The starting design is an 82-residue minibinder that lays one strand alongside a strand of its target, a histidine kinase-, DNA gyrase B-, and HSP90-like ATPase from Streptomonospora. All structures and binding outcomes described here are computed predictions, and none has been measured.

Target sequence: MRSVLFGHEPEQVTRARSWCRRTSGVPYDRLYPVLLALSELYTNALTHTASGLPGGRVRIDLTVLADGIRLAVTDQGPRPGKPATHPTLPESDPLEEHGRGLVLVDRLSRDWGWHGVPGLPTTVWALFDRSPSFGR

Starting binder sequence: MKKTEYGENYKIEYDSEEDILSLTEKETGDVLAIVEPSKFYLKVEGGLLVIDEMNSNGKPVDLEIELSEKDAKVLKKILASR

On the binder's fourth strand, V31, A33 and V35 form backbone hydrogen bonds along target M1, S3 and L5. Charged loops flank this pairing: binder E36 forms a salt bridge with target R15, binder K39 with target E9, and binder D52 and D62 with target R57. Each variant is built on and compared with the template, meaning the best design so far.

## Variant 1: D52Q

What happens when D52Q puts glutamine in a binder loop?

The variant is far inferior by the score. D52 rests against target R57 and forms a salt bridge with it, whereas the mutant cannot be placed reliably. A neutral amide probably cannot replace that charge pairing.

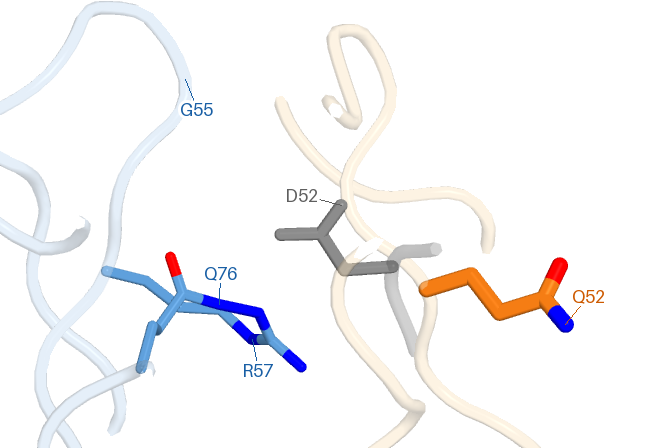
D52Q, with the old side chain in gray, the new one in orange and target G55, R57 and Q76 in blue. Only one of the repeated predictions is pictured each time, with dashes for its possible hydrogen bonds; the text counts only contacts that most of the models share.

## Variant 2: F40H

How does the binder fare with the loop mutation F40H?

By the score, it is greatly inferior. F40 lies against target L5 and R57, and with histidine no dependable pose emerges. The smaller, more polar ring may cover these side chains poorly.

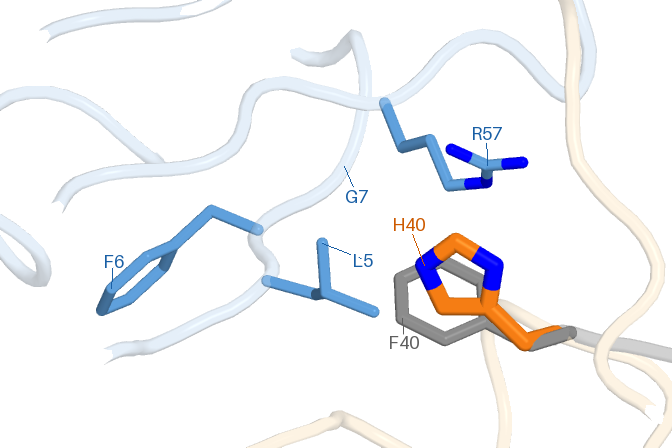
F40H, laid onto the earlier design's pose, with target L5, F6, G7 and R57.

## Variant 3: K39P

What follows from K39P in the same binder loop?

The score marks it as far inferior. K39 forms a salt bridge with target E9, while the mutant's placement is uncertain. Proline removes the charge and restricts the backbone, and either change could be responsible.

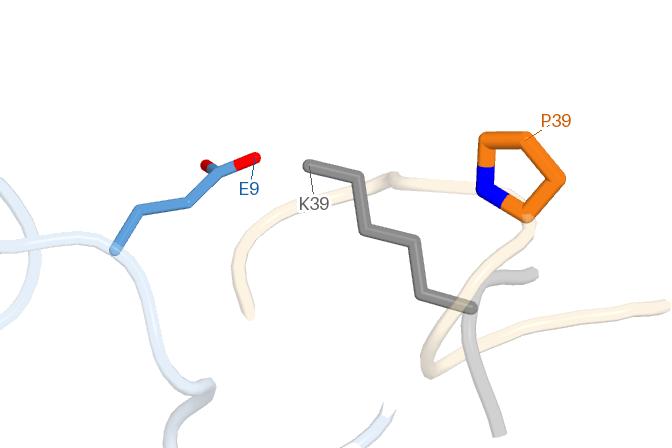
K39P shown with target E9.

## Variant 4: L63K

How does L63K, on the binder's seventh strand, compare with the template?

It is much inferior by the score. L63 only grazes target L5 and R59, but lysine keeps no lasting contact and the binder shifts. A positive charge plausibly fits badly between a leucine and an arginine.

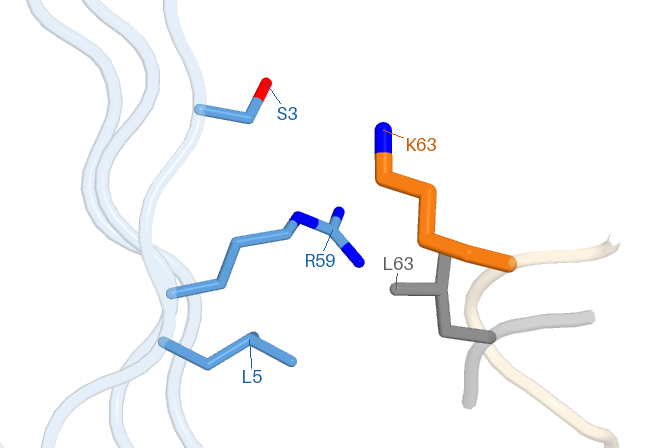
L63K with target S3, L5 and R59.

## Variant 5: E18Y

What is the effect of the binder loop mutation E18Y?

The result is inferior by a wide margin. E18 has a hydrogen bond involving backbone with target R15, and the tyrosine variant has no trustworthy pose. Added bulk or lost negative charge near target arginines may be the cause.

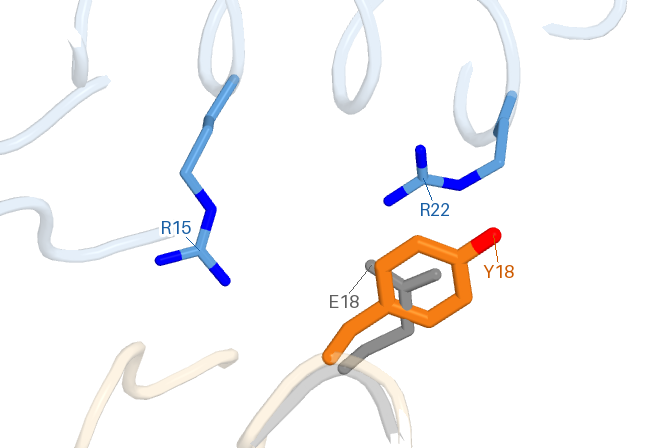
E18Y, laid onto the earlier design's pose, with target R15 and R22.

## Variant 6: V35M

What does V35M do on the binder's pairing strand?

It leaves the design inferior by the score. Like valine, methionine bonds to the backbone of target L5 and touches target F6, and it also reaches target R15. The longer side chain may crowd this site, so an extra contact need not help.

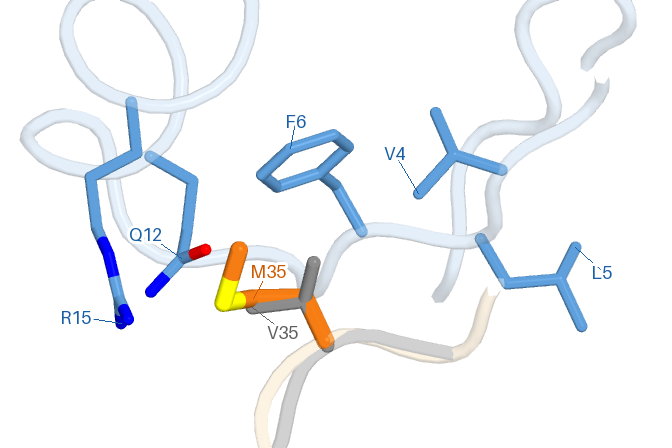
V35M with target V4, L5, F6, Q12 and R15.

## Variant 7: V35A and I51T

How does the binder fare with V35A on the pairing strand and I51T on the sixth strand?

This variant is superior by the score and becomes the template. A35 keeps the backbone bond to target L5 and the contact with target F6. I51 touches target L5 and has a backbone hydrogen bond with target R57, while T51 holds no steady contact. Smaller side chains may let the strands settle together, but neither mutation can be credited alone.

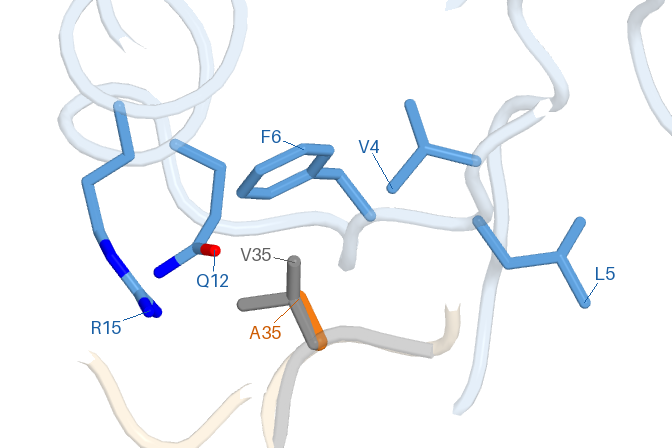
V35A with target V4, L5, F6, Q12 and R15.

## Variant 8: M54F

What comes of M54F in the binder's first helix?

The score is essentially unchanged, and the template keeps methionine. Neither side chain consistently meets the target here, which may explain the indifference.

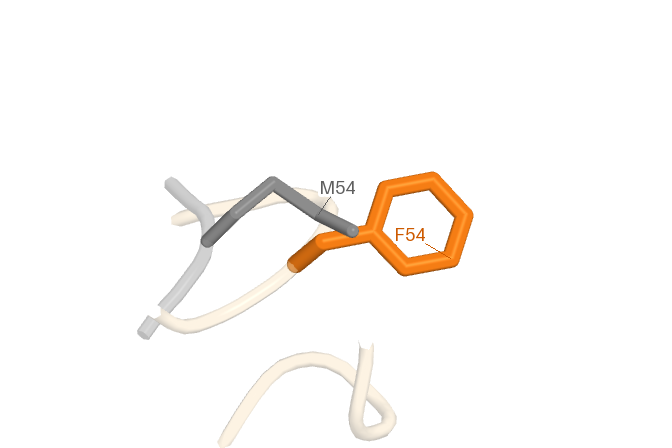
M54F, with no target residue close enough to draw.

## Variant 9: L32M and A33K

What happens with both L32M and A33K on the binder's pairing strand?

Together they are far inferior by the score. M32 touches target S3 as leucine does. K33 retains alanine's backbone bonds to target S3 and L5 and its packing against target V4 and W19, and binder G29 gains a backbone hydrogen bond with target R2. These contacts do not explain the drop, though a long, charged lysine may be costly on a nonpolar patch.

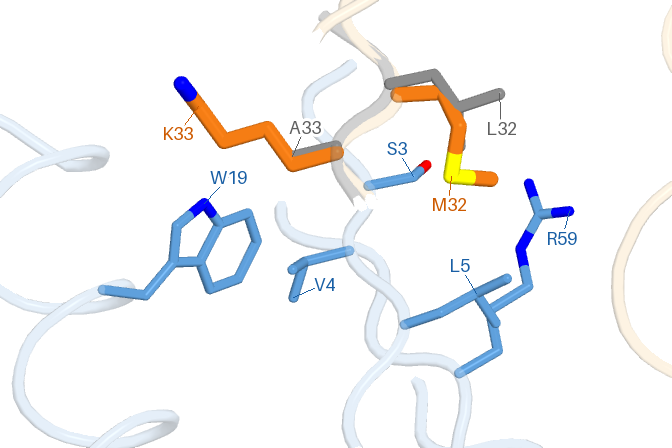
A33K and L32M with target S3, V4, L5, W19 and R59.

## Variant 10: E53A and L63F

How does the binder respond to E53A in its first helix plus L63F on its seventh strand?

By the score, the variant is greatly inferior. In the template, E53 has no regular target partner and L63 sits against target L5; the mutant yields no reliable pose. The rigid ring may not fit leucine's space, but E53A could also contribute.

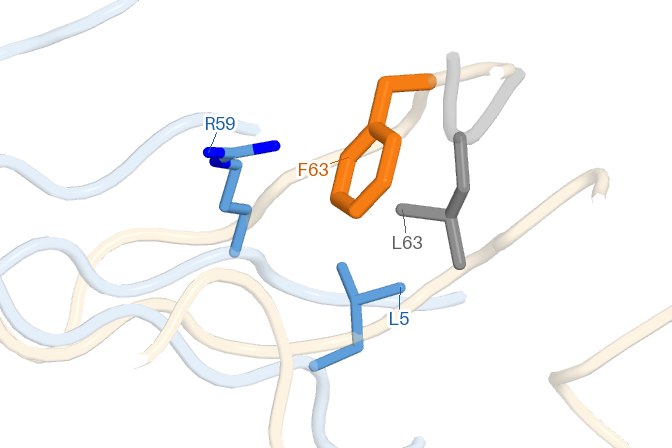
L63F, laid onto the earlier design's pose, with target L5 and R59.

## Variant 11: F40Y

What results when F40Y adds a hydroxyl to this binder loop residue?

The score rates it superior, and Y40 joins A35 and T51 in the template. Phenylalanine contacts target L5 and R57, while tyrosine rests on R57 alone. Its broad ring with a polar tip may suit arginine, although no new hydrogen bond from it is seen.

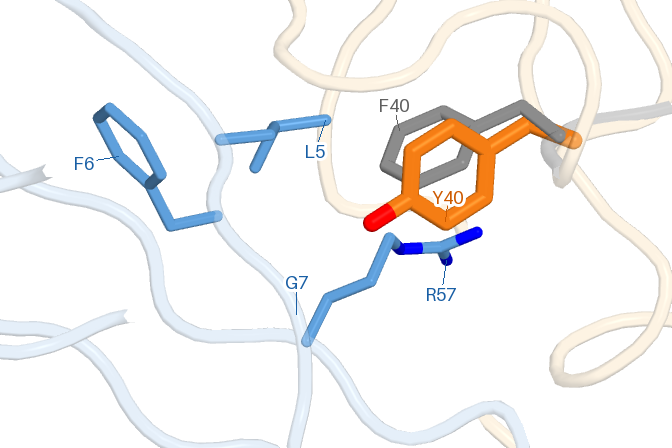
F40Y with target L5, F6, G7 and R57.

## Variant 12: A33E and M54F

How do binder mutations A33E, on the pairing strand, and M54F, in the first helix, fare together?

The pair is far inferior by the score. E33 keeps the backbone bonds and the contact with target V4, but trades packing against target W19 for a hydrogen bond. M54 touches target G55 in this template, and F54 does not. Since M54F was neutral earlier, suspicion falls on A33E, though the template has changed since then.

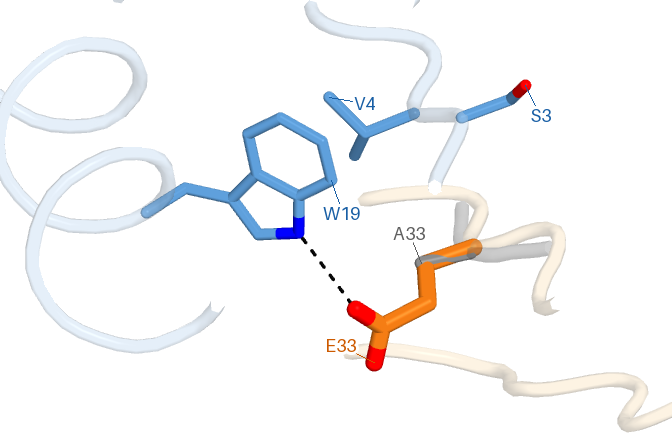
A33E with target S3, V4 and W19.

## Variant 13: S16A and N55D

What is the outcome of S16A in a binder loop with N55D in the first helix?

By the score, this design is inferior. Neither position has a stable target contact before or after, so the contacts offer no explanation.

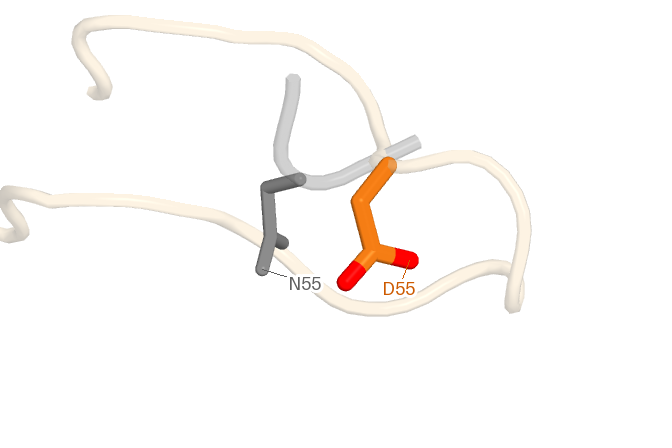
N55D, with no target residue near enough to show.

## Variant 14: E18D and T51S

What if the binder takes E18D in a loop and T51S on the sixth strand?

The combination proves inferior by the score. D18 keeps the backbone hydrogen bond with target R15 and adds a salt bridge to target R22. S51 only brushes target R57, as T51 does in this template. The new salt bridge brings no net benefit, and the contacts do not reveal which mutation is responsible.

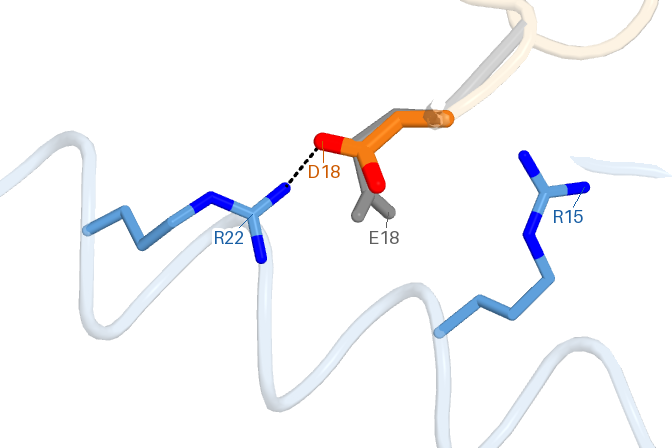
E18D with target R15 and R22.

## Variant 15: E18A and E36Q

What happens when E18A and E36Q neutralize two binder loop residues?

The variant comes out far inferior by the score. A18 retains the backbone hydrogen bond with target R15. Q36 still bonds to target Q12 and avoids the like-charge approach to target E9, but loses the salt bridge to target R15. Binder A33 also loses target W19, and binder D62 its hydrogen bond to target Q76. Negative charge near target R15 seems valuable, though the two mutations are not separated.

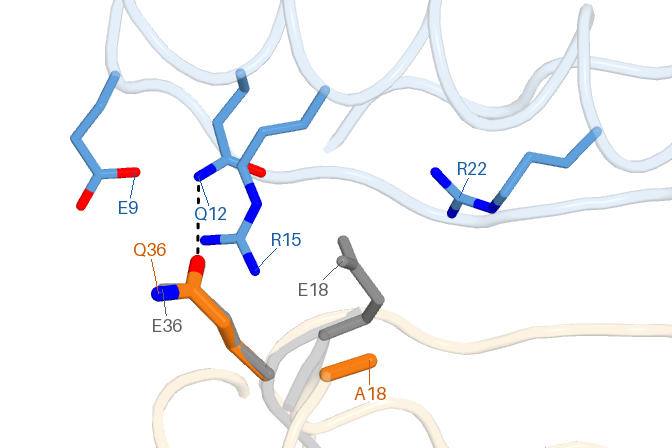
E36Q and E18A with target E9, Q12, R15 and R22.

## Variant 16: N55D

How does the binder helix mutation N55D do alone?

It is inferior by the score, so it could account for the decline in variant 13. Neither asparagine nor aspartate steadily touches the target. An effect on the helix or on overall charge is possible, but the contacts cannot say.

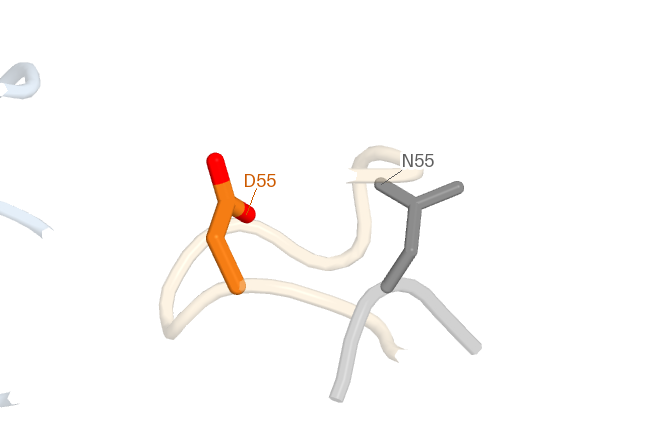
N55D, with the old binder laid onto the new pose and no target residue close enough to draw.

## Variant 17: A33E

What does A33E do by itself on the binder's pairing strand?

The score finds it far inferior, even without M54F. The backbone bonds to target S3 and L5 and the contact with target V4 persist, while a hydrogen bond again replaces packing against target W19. Together with the lysine variant, this suggests that the site tolerates long, charged side chains poorly.

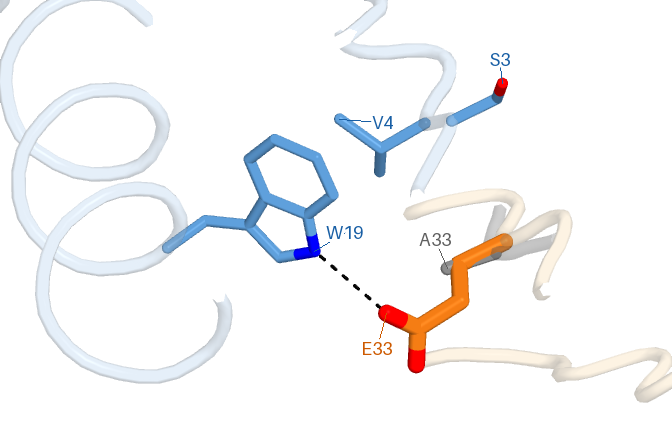
A33E shown with target S3, V4 and W19.

## Variant 18: Y40M and K59E

How do the binder loop mutations Y40M and K59E compare with the template?

They are inferior by the score. M40 touches target R57 as tyrosine does, and E59 skims target L120, whereas K59 has no steady partner. The pose shifts: binder A35 and E36 gain backbone hydrogen bonds with target R57, and binder E53 bonds to target Q76. Losing the ring may outweigh these gains, but K59E could share the blame.

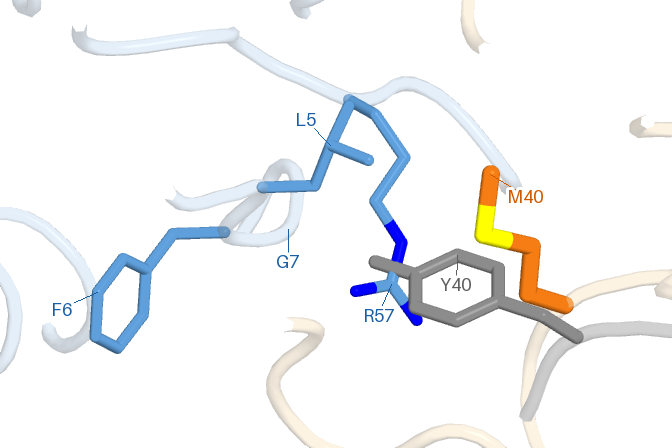
Y40M with target L5, F6, G7 and R57.

## What the target wants

The best design is variant 11, which carries V35A, I51T and F40Y. It is far superior to the starting design by the score, and its interface is predicted with confidence.

Final binder sequence: MKKTEYGENYKIEYDSEEDILSLTEKETGDVLAIAEPSKYYLKVEGGLLVTDEMNSNGKPVDLEIELSEKDAKVLKKILASR

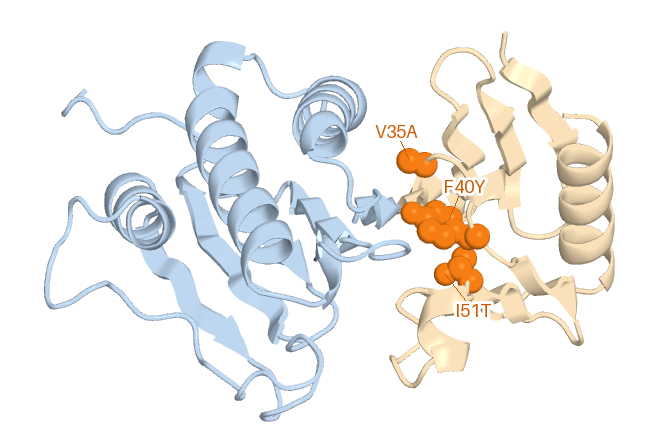
The final complex, with the target in pale blue, the binder in pale orange and side chains that differ from the start as orange spheres.

The predictions favor a binder strand whose positions 31, 33 and 35 pair with the backbone of target M1, S3 and L5. Small, nonpolar side chains appear to suit binder position 33, against target V4 and W19, and position 35, against target F6, although A35 improves the design only in a test that includes T51.

Around that strand, they favor tyrosine at binder position 40 and acidic residues at 52 and 62, all meeting target R57. They also favor keeping binder E36 opposite target R15 and Q12, binder E18 near target R15, binder K39 opposite target E9, and binder L63 against target L5.

In the binder, the predictions argue against long, charged residues at 33, methionine at 35, proline at 39, histidine at 40, aspartate at 55, lysine at 63 and tyrosine at 18. Keeping the existing salt bridges and close nonpolar fit appears to serve predicted binding better than simply adding contacts.